# Fitting a helical minibinder to a Spirosoma receiver protein

A site built from helices, strands and a loop, with oily side chains set among charged ones, poses a chemical problem: how can a binder cover the greasy parts while leaving the polar groups with partners? The target here is a response regulator receiver protein from Spirosoma, possibly a single domain of it.

Target sequence: MTSSPTVWVVDDDADDQFLLELAFQRIHPPIGIKQLYDGDELLPHLEKATSLPKLILLDLNMVRQNGFDTLRALREAAEYAHLPVIILTTSSAETDRTQSQQLKADGFLTKPLTNDDTVSMLQLLAHEWL

Starting binder: MEEEEREEIKELKEEIREYIEKLLEKIKESKDPEERRIKIKRLERLLEFVKEMKNPDFIDVLKQFLEEFEFILNQ

Modelled complex:
């Protein structure tokens, strides 16, 4: 493999993953992504990776391992504890936002309603983190 | 009417710039020097985006980013 994905997306909702992929195809310059479909996949894939992501987008509501447990596990793993994590979720609850910050998320964003707004969000995330 | 539209956009960009500068001032109170450095860099990148911004459609998303940034700083 001549390149590694710059952004990893962890979300068990296939429709949301598809919509994010469409939005990533619209940003410039292009960004390589890796899509994981539940929280319990994150650490095993990091352990196999030849290079680490520059940014992780992490959903909260996942069936096997929710985003809070996933973030906690990541922050407790010394080798990966520094990785930037933005929570990207349908939730706008203050309690979810507060818990994410307590677990050291680097941000908390509610999934936009339109693909155009998703593209704008991803473009700004790329500018800020990449 | 064109001048009024331009002035409205200029006011919106100035509002966002002032918000970023307010957040930069709050960061000076952070105890962790490395976290302070990283947060300053993030805000400086957003400030450059606002300075170069030609498409006002980004204004609402920028405000969302800055509100989340302020939330993080207040925790």

All structures and outcomes below are model predictions, untested by experiment. Each trial makes swaps in the reference, the best design so far. The first reference is the 75-residue starting binder, which the model cannot place confidently on the target.

## Trial 1

Problem: Binder helix 3, with no established contacts, takes F to P at position 58, L to K at 62, F to P at 65 and E to R at 68. Is this likely to harm binding?

Solution: Yes, it is predicted to be harmful, and placement remains uncertain. Prolines may disturb the helix, but no swap is tested alone.

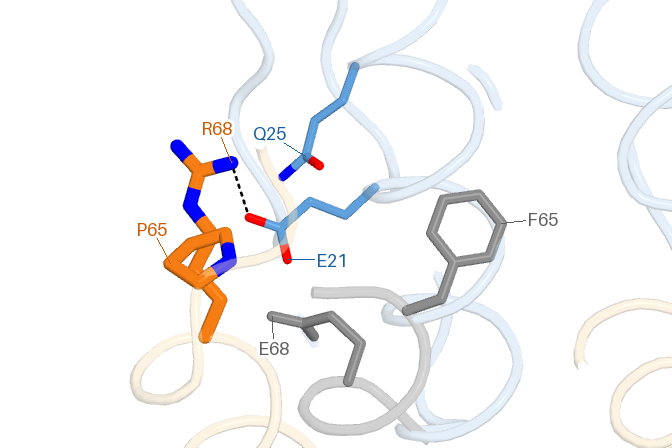
The swaps at 65 and 68 near target E21 and Q25, with the old binder overlaid on the new pose; old side chains are gray, new ones orange and target residues blue. Only one of the repeated predictions is pictured each time, with dashes for its possible hydrogen bonds; the description keeps to bonds found in a majority of the models.

## Trial 2

Problem: The starting binder takes I to Q at position 40 in helix 2, plus D to H at 60, Q to Y at 64 and F to W at 65 in helix 3. None has known contacts. How would you rate this?

Solution: Highly beneficial, the model predicts, and it becomes the reference. Binder H60 hydrogen-bonds to target D117, while Y64 lies against target L109 and bonds to the T110 backbone. Binder W65 covers target I86, G107, L109, M121, L124 and L125 and hydrogen-bonds to E128. Binder Q40 makes no lasting contact. Rings bearing polar groups plausibly suit this mixed surface, though the swaps share the credit.

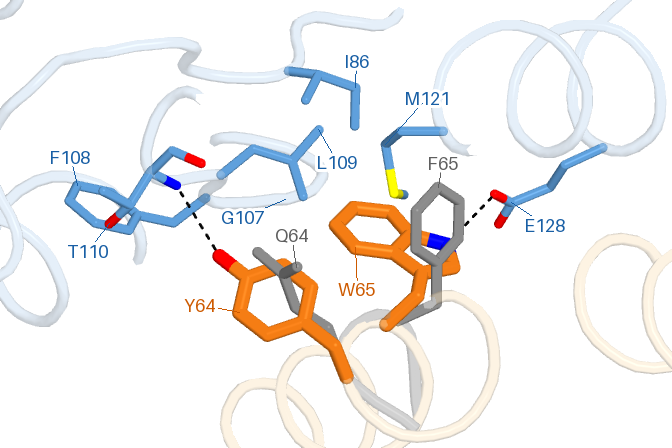
The swaps at 64 and 65 with target I86, L109, T110, M121 and E128.

## Trial 3

Problem: Binder L46, in helix 2, rests on target L124 and E128. Is L to I at position 46 a tighter or looser binder?

Solution: Much looser, by prediction, with no reliable placement. Isoleucine branches nearer the backbone, which this particular design may accommodate poorly.

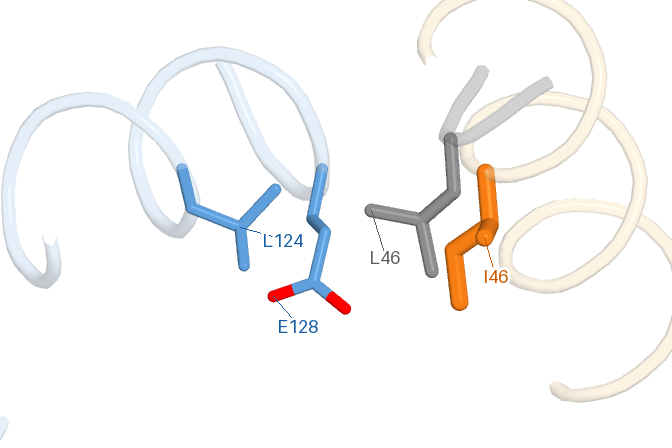
L to I at position 46 beside target L124 and E128.

## Trial 4

Problem: Binder F71, in helix 3, leans on target R97 and T98. Does F to Y at position 71 disrupt association?

Solution: Yes, severe disruption is predicted, and the pose becomes uncertain. The added hydroxyl may lack room or a partner.

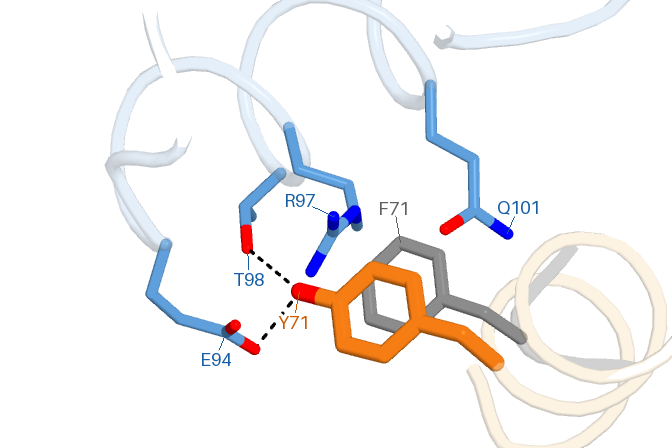
F to Y at position 71 with target E94, R97, T98 and Q101.

## Trial 5

Problem: Binder R42, in helix 2, forms a salt bridge with target E128, bonds to the D106 backbone and touches W129. Would R to H at position 42 be a step backward?

Solution: Yes, predicted binding worsens sharply, leaving no trustworthy pose. Shorter and mostly neutral, histidine probably cannot replace arginine's reach and charge.

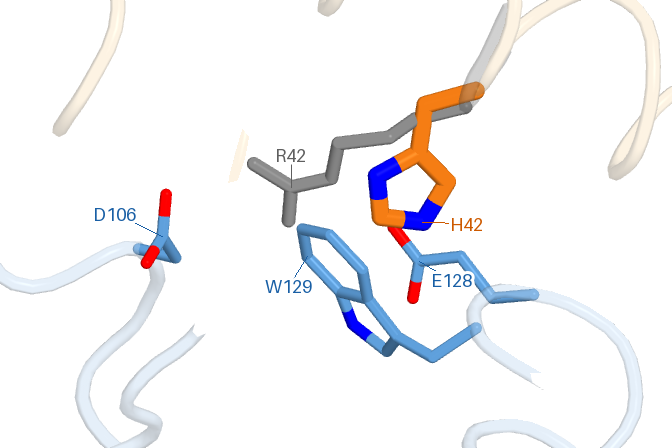
R to H at position 42, overlaid on the earlier pose, with target D106, E128 and W129.

## Trial 6

Problem: Binder F69, in helix 3, only grazes target E128. Is F to I at position 69 likely to be harmful?

Solution: Yes, likely very harmful: the model loses confidence in the complex. So faint a contact does not explain this; the ring may support the binder's own fold.

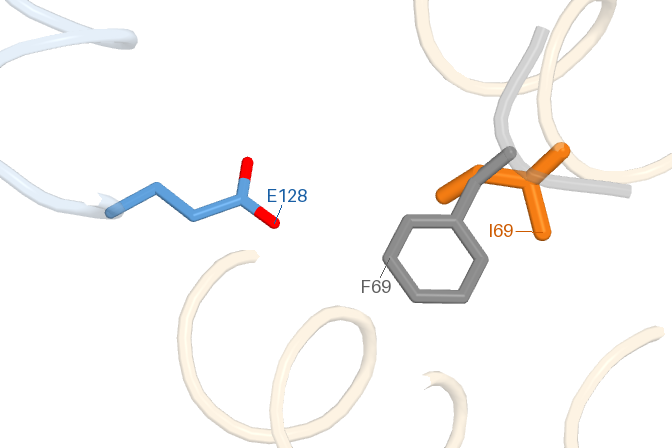
F to I at position 69 near target E128.

## Trial 7

Problem: Binder R42, R45 and L46 all meet target E128, while I72 brushes target Q101, D106 and G107. How would you rate R to M at position 42, R to G at 45, L to M at 46 and I to T at 72 together?

Solution: Very harmful, most likely, with no dependable pose. Removing two positive charges near target E128 is one possible cause.

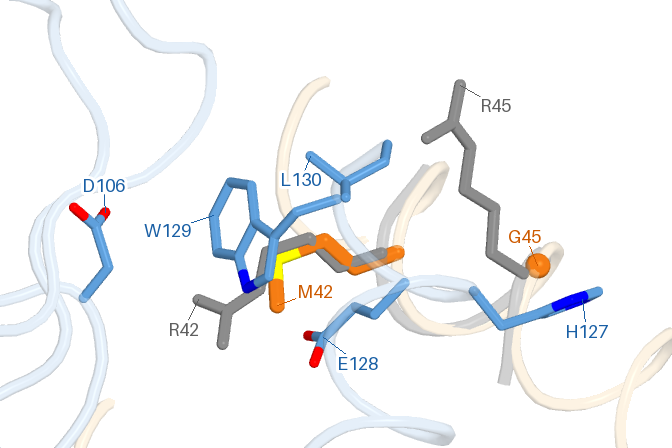
The swaps at 42 and 45, overlaid on the earlier pose, with target D106, H127, E128 and W129.

## Trial 8

Problem: Binder R45, in helix 2, hydrogen-bonds to the target's E128 backbone and, through its own backbone, to H127. Is R to K at position 45 tighter or looser?

Solution: Tighter, the model predicts, and this is the new reference. Binder K45 loses the first bond, keeps the second and lies along target H127 and E128, while binder F49 gains contact with target Q123. Slimmer lysine may settle better here while preserving the charge.

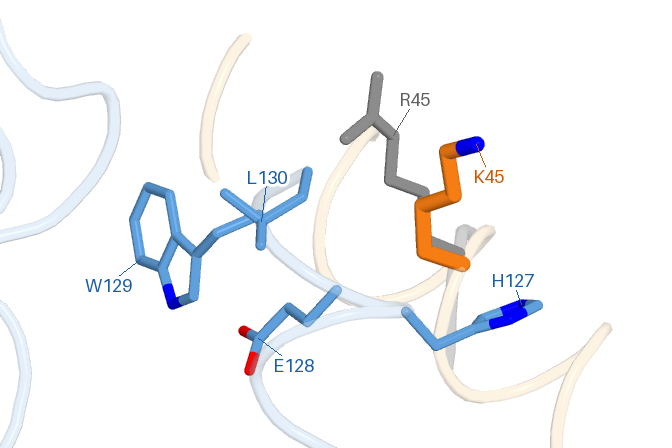
R to K at position 45 with target H127, E128, W129 and L130.

## Trial 9

Problem: With K45 in place, binder L46 still contacts target L124 and E128. Does L to I at position 46 disrupt association now?

Solution: No, predicted association is about unchanged, and the reference stays. Isoleucine keeps both contacts. The contrast with trial 3 suggests that a swap's effect can depend on its neighbors.

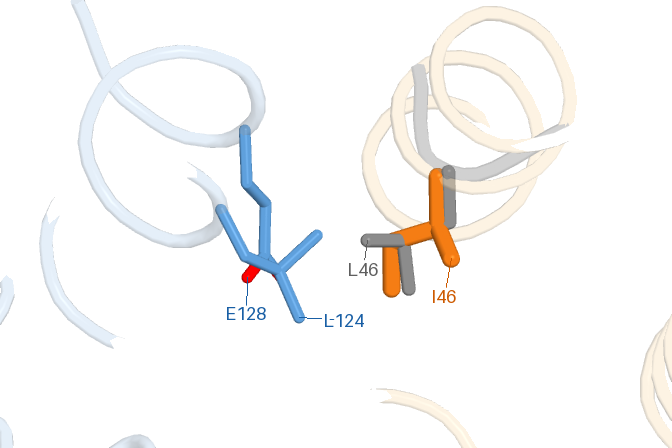
L to I at position 46 against target L124 and E128.

## Trial 10

Problem: Binder E52 skims target H127, Y64 and W65 cover the area around target L109, and F71 meets target R97 and Q101. Would E to K at position 52, Y to Q at 64, W to F at 65 and F to Y at 71 be a step backward?

Solution: Yes, a large predicted one, and placement becomes unreliable. Tyrosine at 71 has already fared badly alone, and losing Y64's backbone bond may add to the cost.

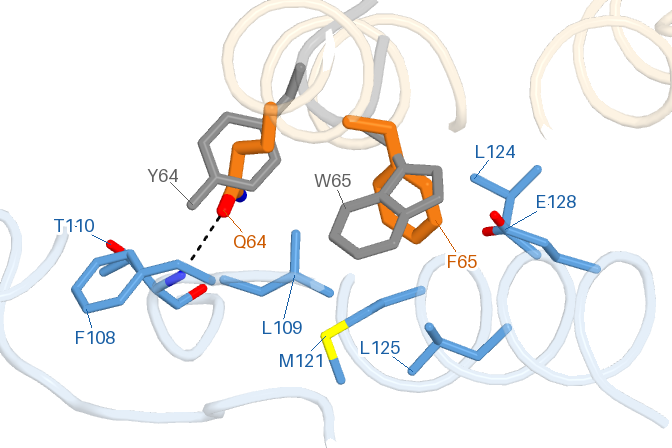
The swaps at 64 and 65 with target L109, T110, M121, L124 and E128.

## Trial 11

Problem: Binder E35 has no regular partner, F49 sits on target Q123, L124 and H127, and F71 and Q75 touch target Q101. Are E to L at position 35, F to Y at 49, F to W at 71 and Q to L at 75 likely to be harmful?

Solution: Yes, strongly so in the model, which finds no convincing pose. Larger rings may crowd the interface, but the swaps cannot be separated.

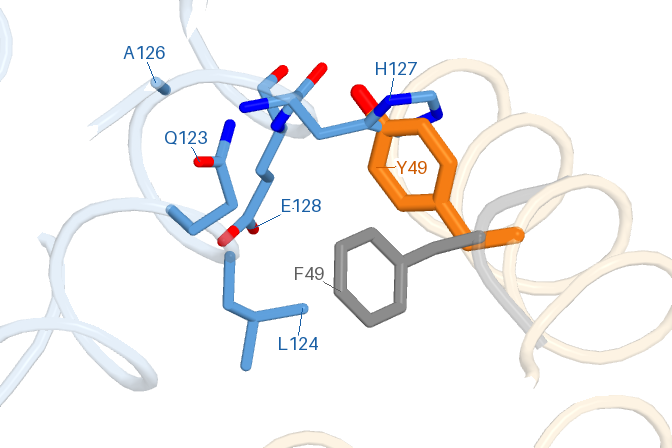
F to Y at position 49, overlaid on the earlier pose, with target Q123, L124 and H127.

## Trial 12

Problem: Binder N74, at the end of helix 3, has no persistent target contact. How would you rate N to S at position 74?

Solution: Very harmful, according to the prediction, and the pose is no longer secure. The contacts offer no explanation.

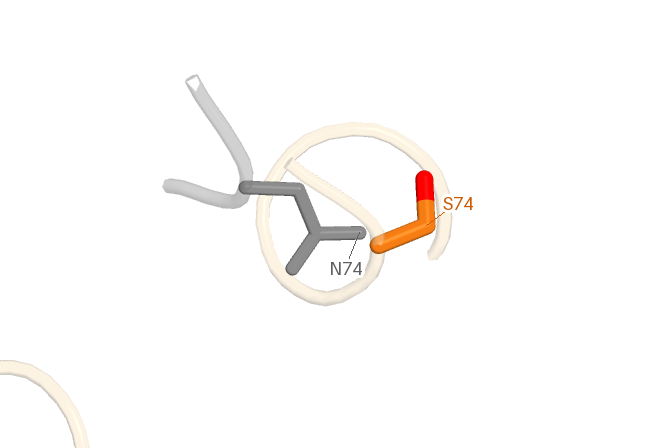
N to S at position 74, overlaid on the earlier pose, with no target residue close enough to draw.

## Trial 13

Problem: Binder E52, in helix 2, lightly touches target H127. Is E to I at position 52 tighter or looser?

Solution: Predicted to be far looser, with uncertain placement. Losing a charge or adding a branched side chain may matter, but the slight contact leaves the cause open.

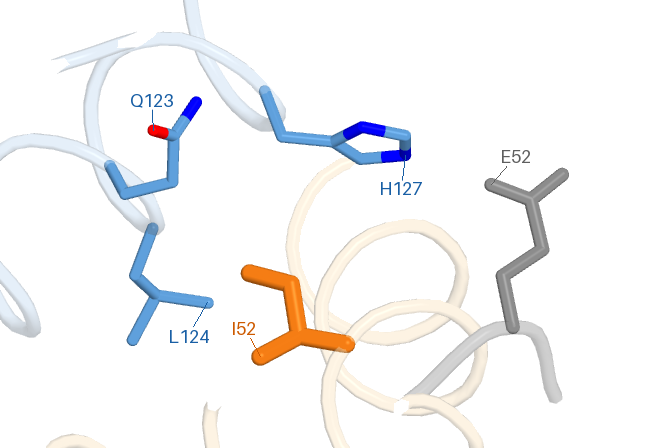
E to I at position 52, overlaid on the earlier pose, with target Q123, L124 and H127.

## Trial 14

Problem: Binder E52 and D57 graze target H127 and S120, respectively, W65 covers the oily patch, and E68 forms a salt bridge with target R97. Do E to A at position 52, D to I at 57, W to A at 65 and E to L at 68 disrupt association?

Solution: Yes, predicted association is much weaker, and the binder shifts. Binder A52 and I57 make no stable contact, A65 just reaches target L124, and L68 settles on target L109 and L124. Binder Y64 and E67 gain contacts, while R42 and F58 lose some. The gains probably cannot repay the lost salt bridge and bulk.

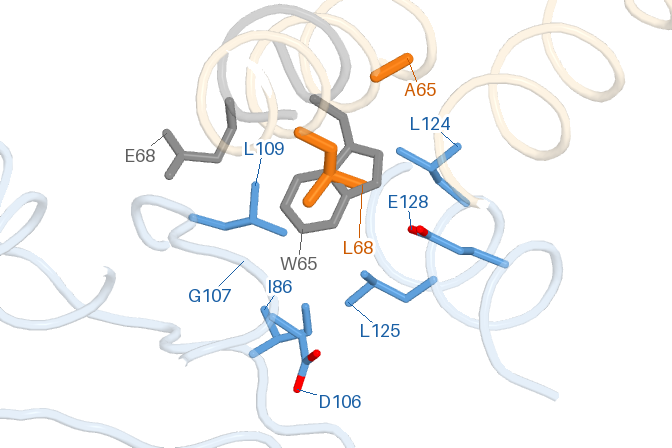
The swaps at 65 and 68 with target I86, L109, L124, L125 and E128.

## Trial 15

Problem: Binder R42 pairs with target E128, V61 nestles against target S120 and M121, and E67 and I72 make glancing contacts. Would R to Q at position 42, V to R at 61, E to D at 67 and I to L at 72 be a step backward?

Solution: Yes, modelled binding worsens greatly, with no credible pose. Glutamine cannot form the salt bridge, and arginine may overfill valine's space; either could contribute.

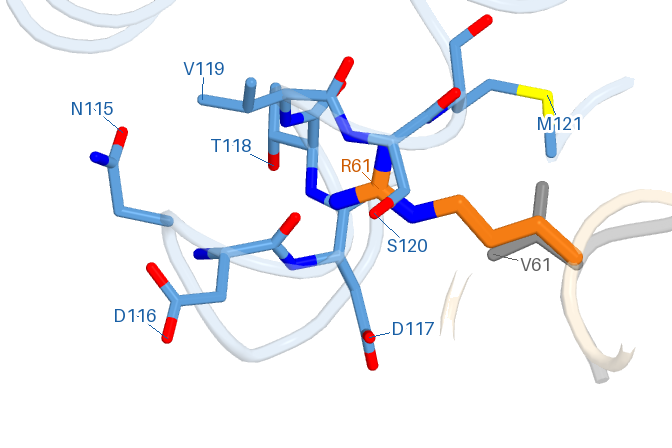
V to R at position 61, overlaid on the earlier pose, with target D117, S120 and M121.

## Trial 16

Problem: The binder's last residue, Q75, rests against target Q101. Is Q to P at position 75 likely to be harmful?

Solution: Yes, a large loss is predicted, and docking becomes uncertain. Proline may remove that contact or distort the end of the helix.

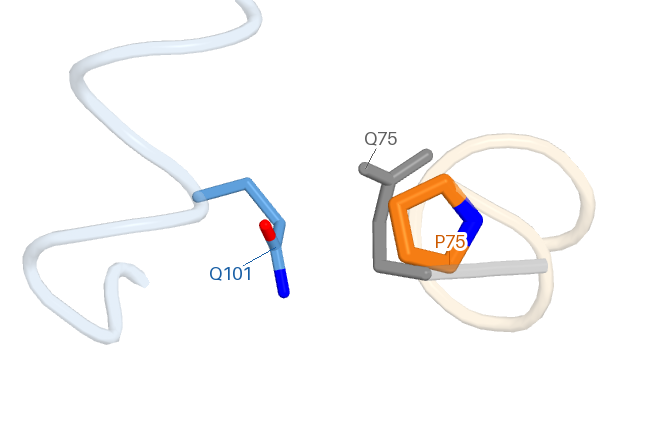
Q to P at position 75, overlaid on the earlier pose, beside target Q101.

## Trial 17

Problem: Binder W65 spans target I86, G107, L109, L124 and L125 and bonds to E128, while binder E67 brushes target R97. How would you rate W to I at position 65 with E to Q at 67?

Solution: Beneficial, most likely, and the pair enters the reference. Binder I65 touches only target L124, and Q67 has no consistent partner. Binder F58 and V61 gain contact with target L124, and V61 with D117, while binder L46 leaves target L124 and F49 leaves Q123. A smaller oily residue may let helix 3 seat differently, though neither swap is isolated.

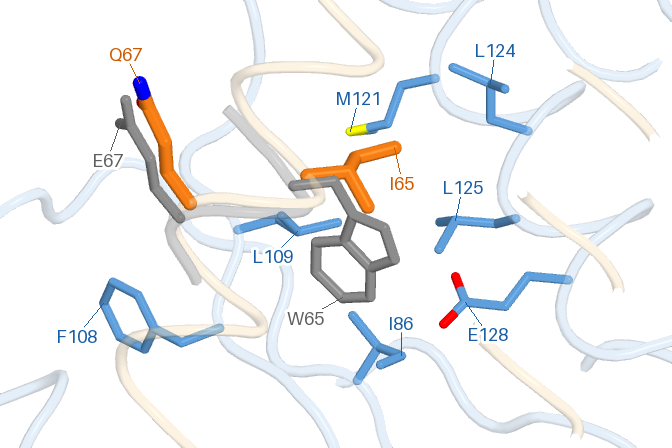
The swaps at 65 and 67 with target I86, L109, M121, L124 and E128.

## Trial 18

Problem: Binder E2, in the opening loop, makes no sustained target contact. Is E to S at position 2 tighter or looser?

Solution: Neither; predicted affinity roughly matches the reference, which stays. Serine also finds no partner, as expected away from the interface.

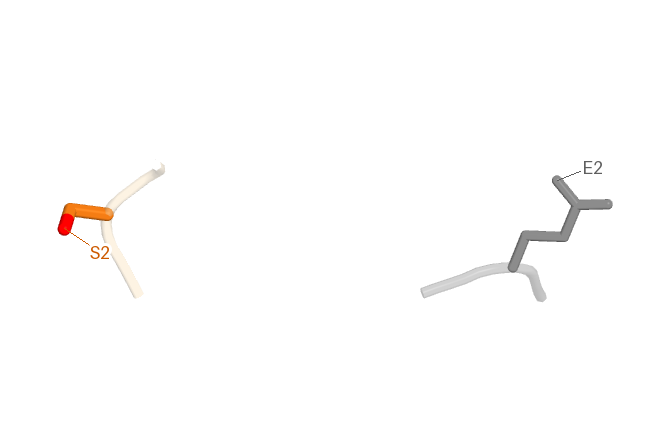
E to S at position 2, with the old binder overlaid on the new pose and no target residue close enough to draw.

## What this target wants

The best design comes from trial 17. It carries Q40, K45, H60, Y64, I65 and Q67, has a confidently modelled interface and is predicted to bind far better than the start.

Final binder: MEEEEREEIKELKEEIREYIEKLLEKIKESKDPEERRIKQKRLEKLLEFVKEMKNPDFIHVLKYILQEFEFILNQ

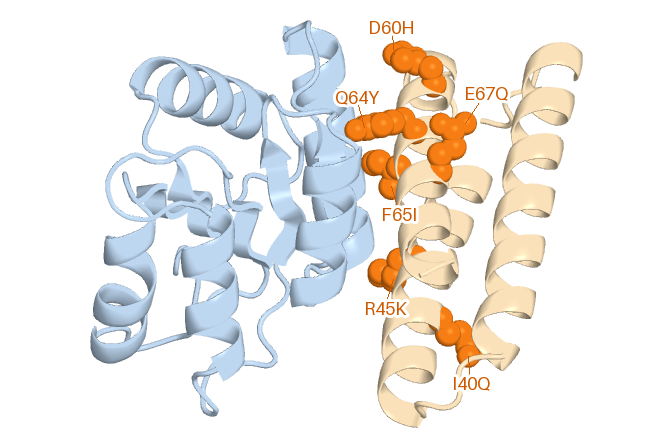
The final complex, with the target pale blue, the binder pale orange and side chains that differ from the start as orange spheres.

The predictions favor an oily center, with binder F49, F58, V61, L62 and I65 gathered around target L124. Tryptophan also serves at 65, but the broadest contact is not required.

Around that center they favor matched polar groups. In binder helix 2, R42 pairs with target E128 and the D106 backbone, while K45 and E48 meet target H127. In helix 3, H60 bonds to target D117, Y64 to the target's T110 backbone, and E68 pairs with target R97. Binder F71 and Q75 finish the interface against target R97 and Q101.

The predictions disfavor replacing binder R42, adding a hydroxyl to F71 or putting proline at 75 and, less certainly, placing prolines within helix 3 or a bulky charge at 61. They also counsel care with binder E52, F69 and N74, where single swaps are costly despite little or no target contact.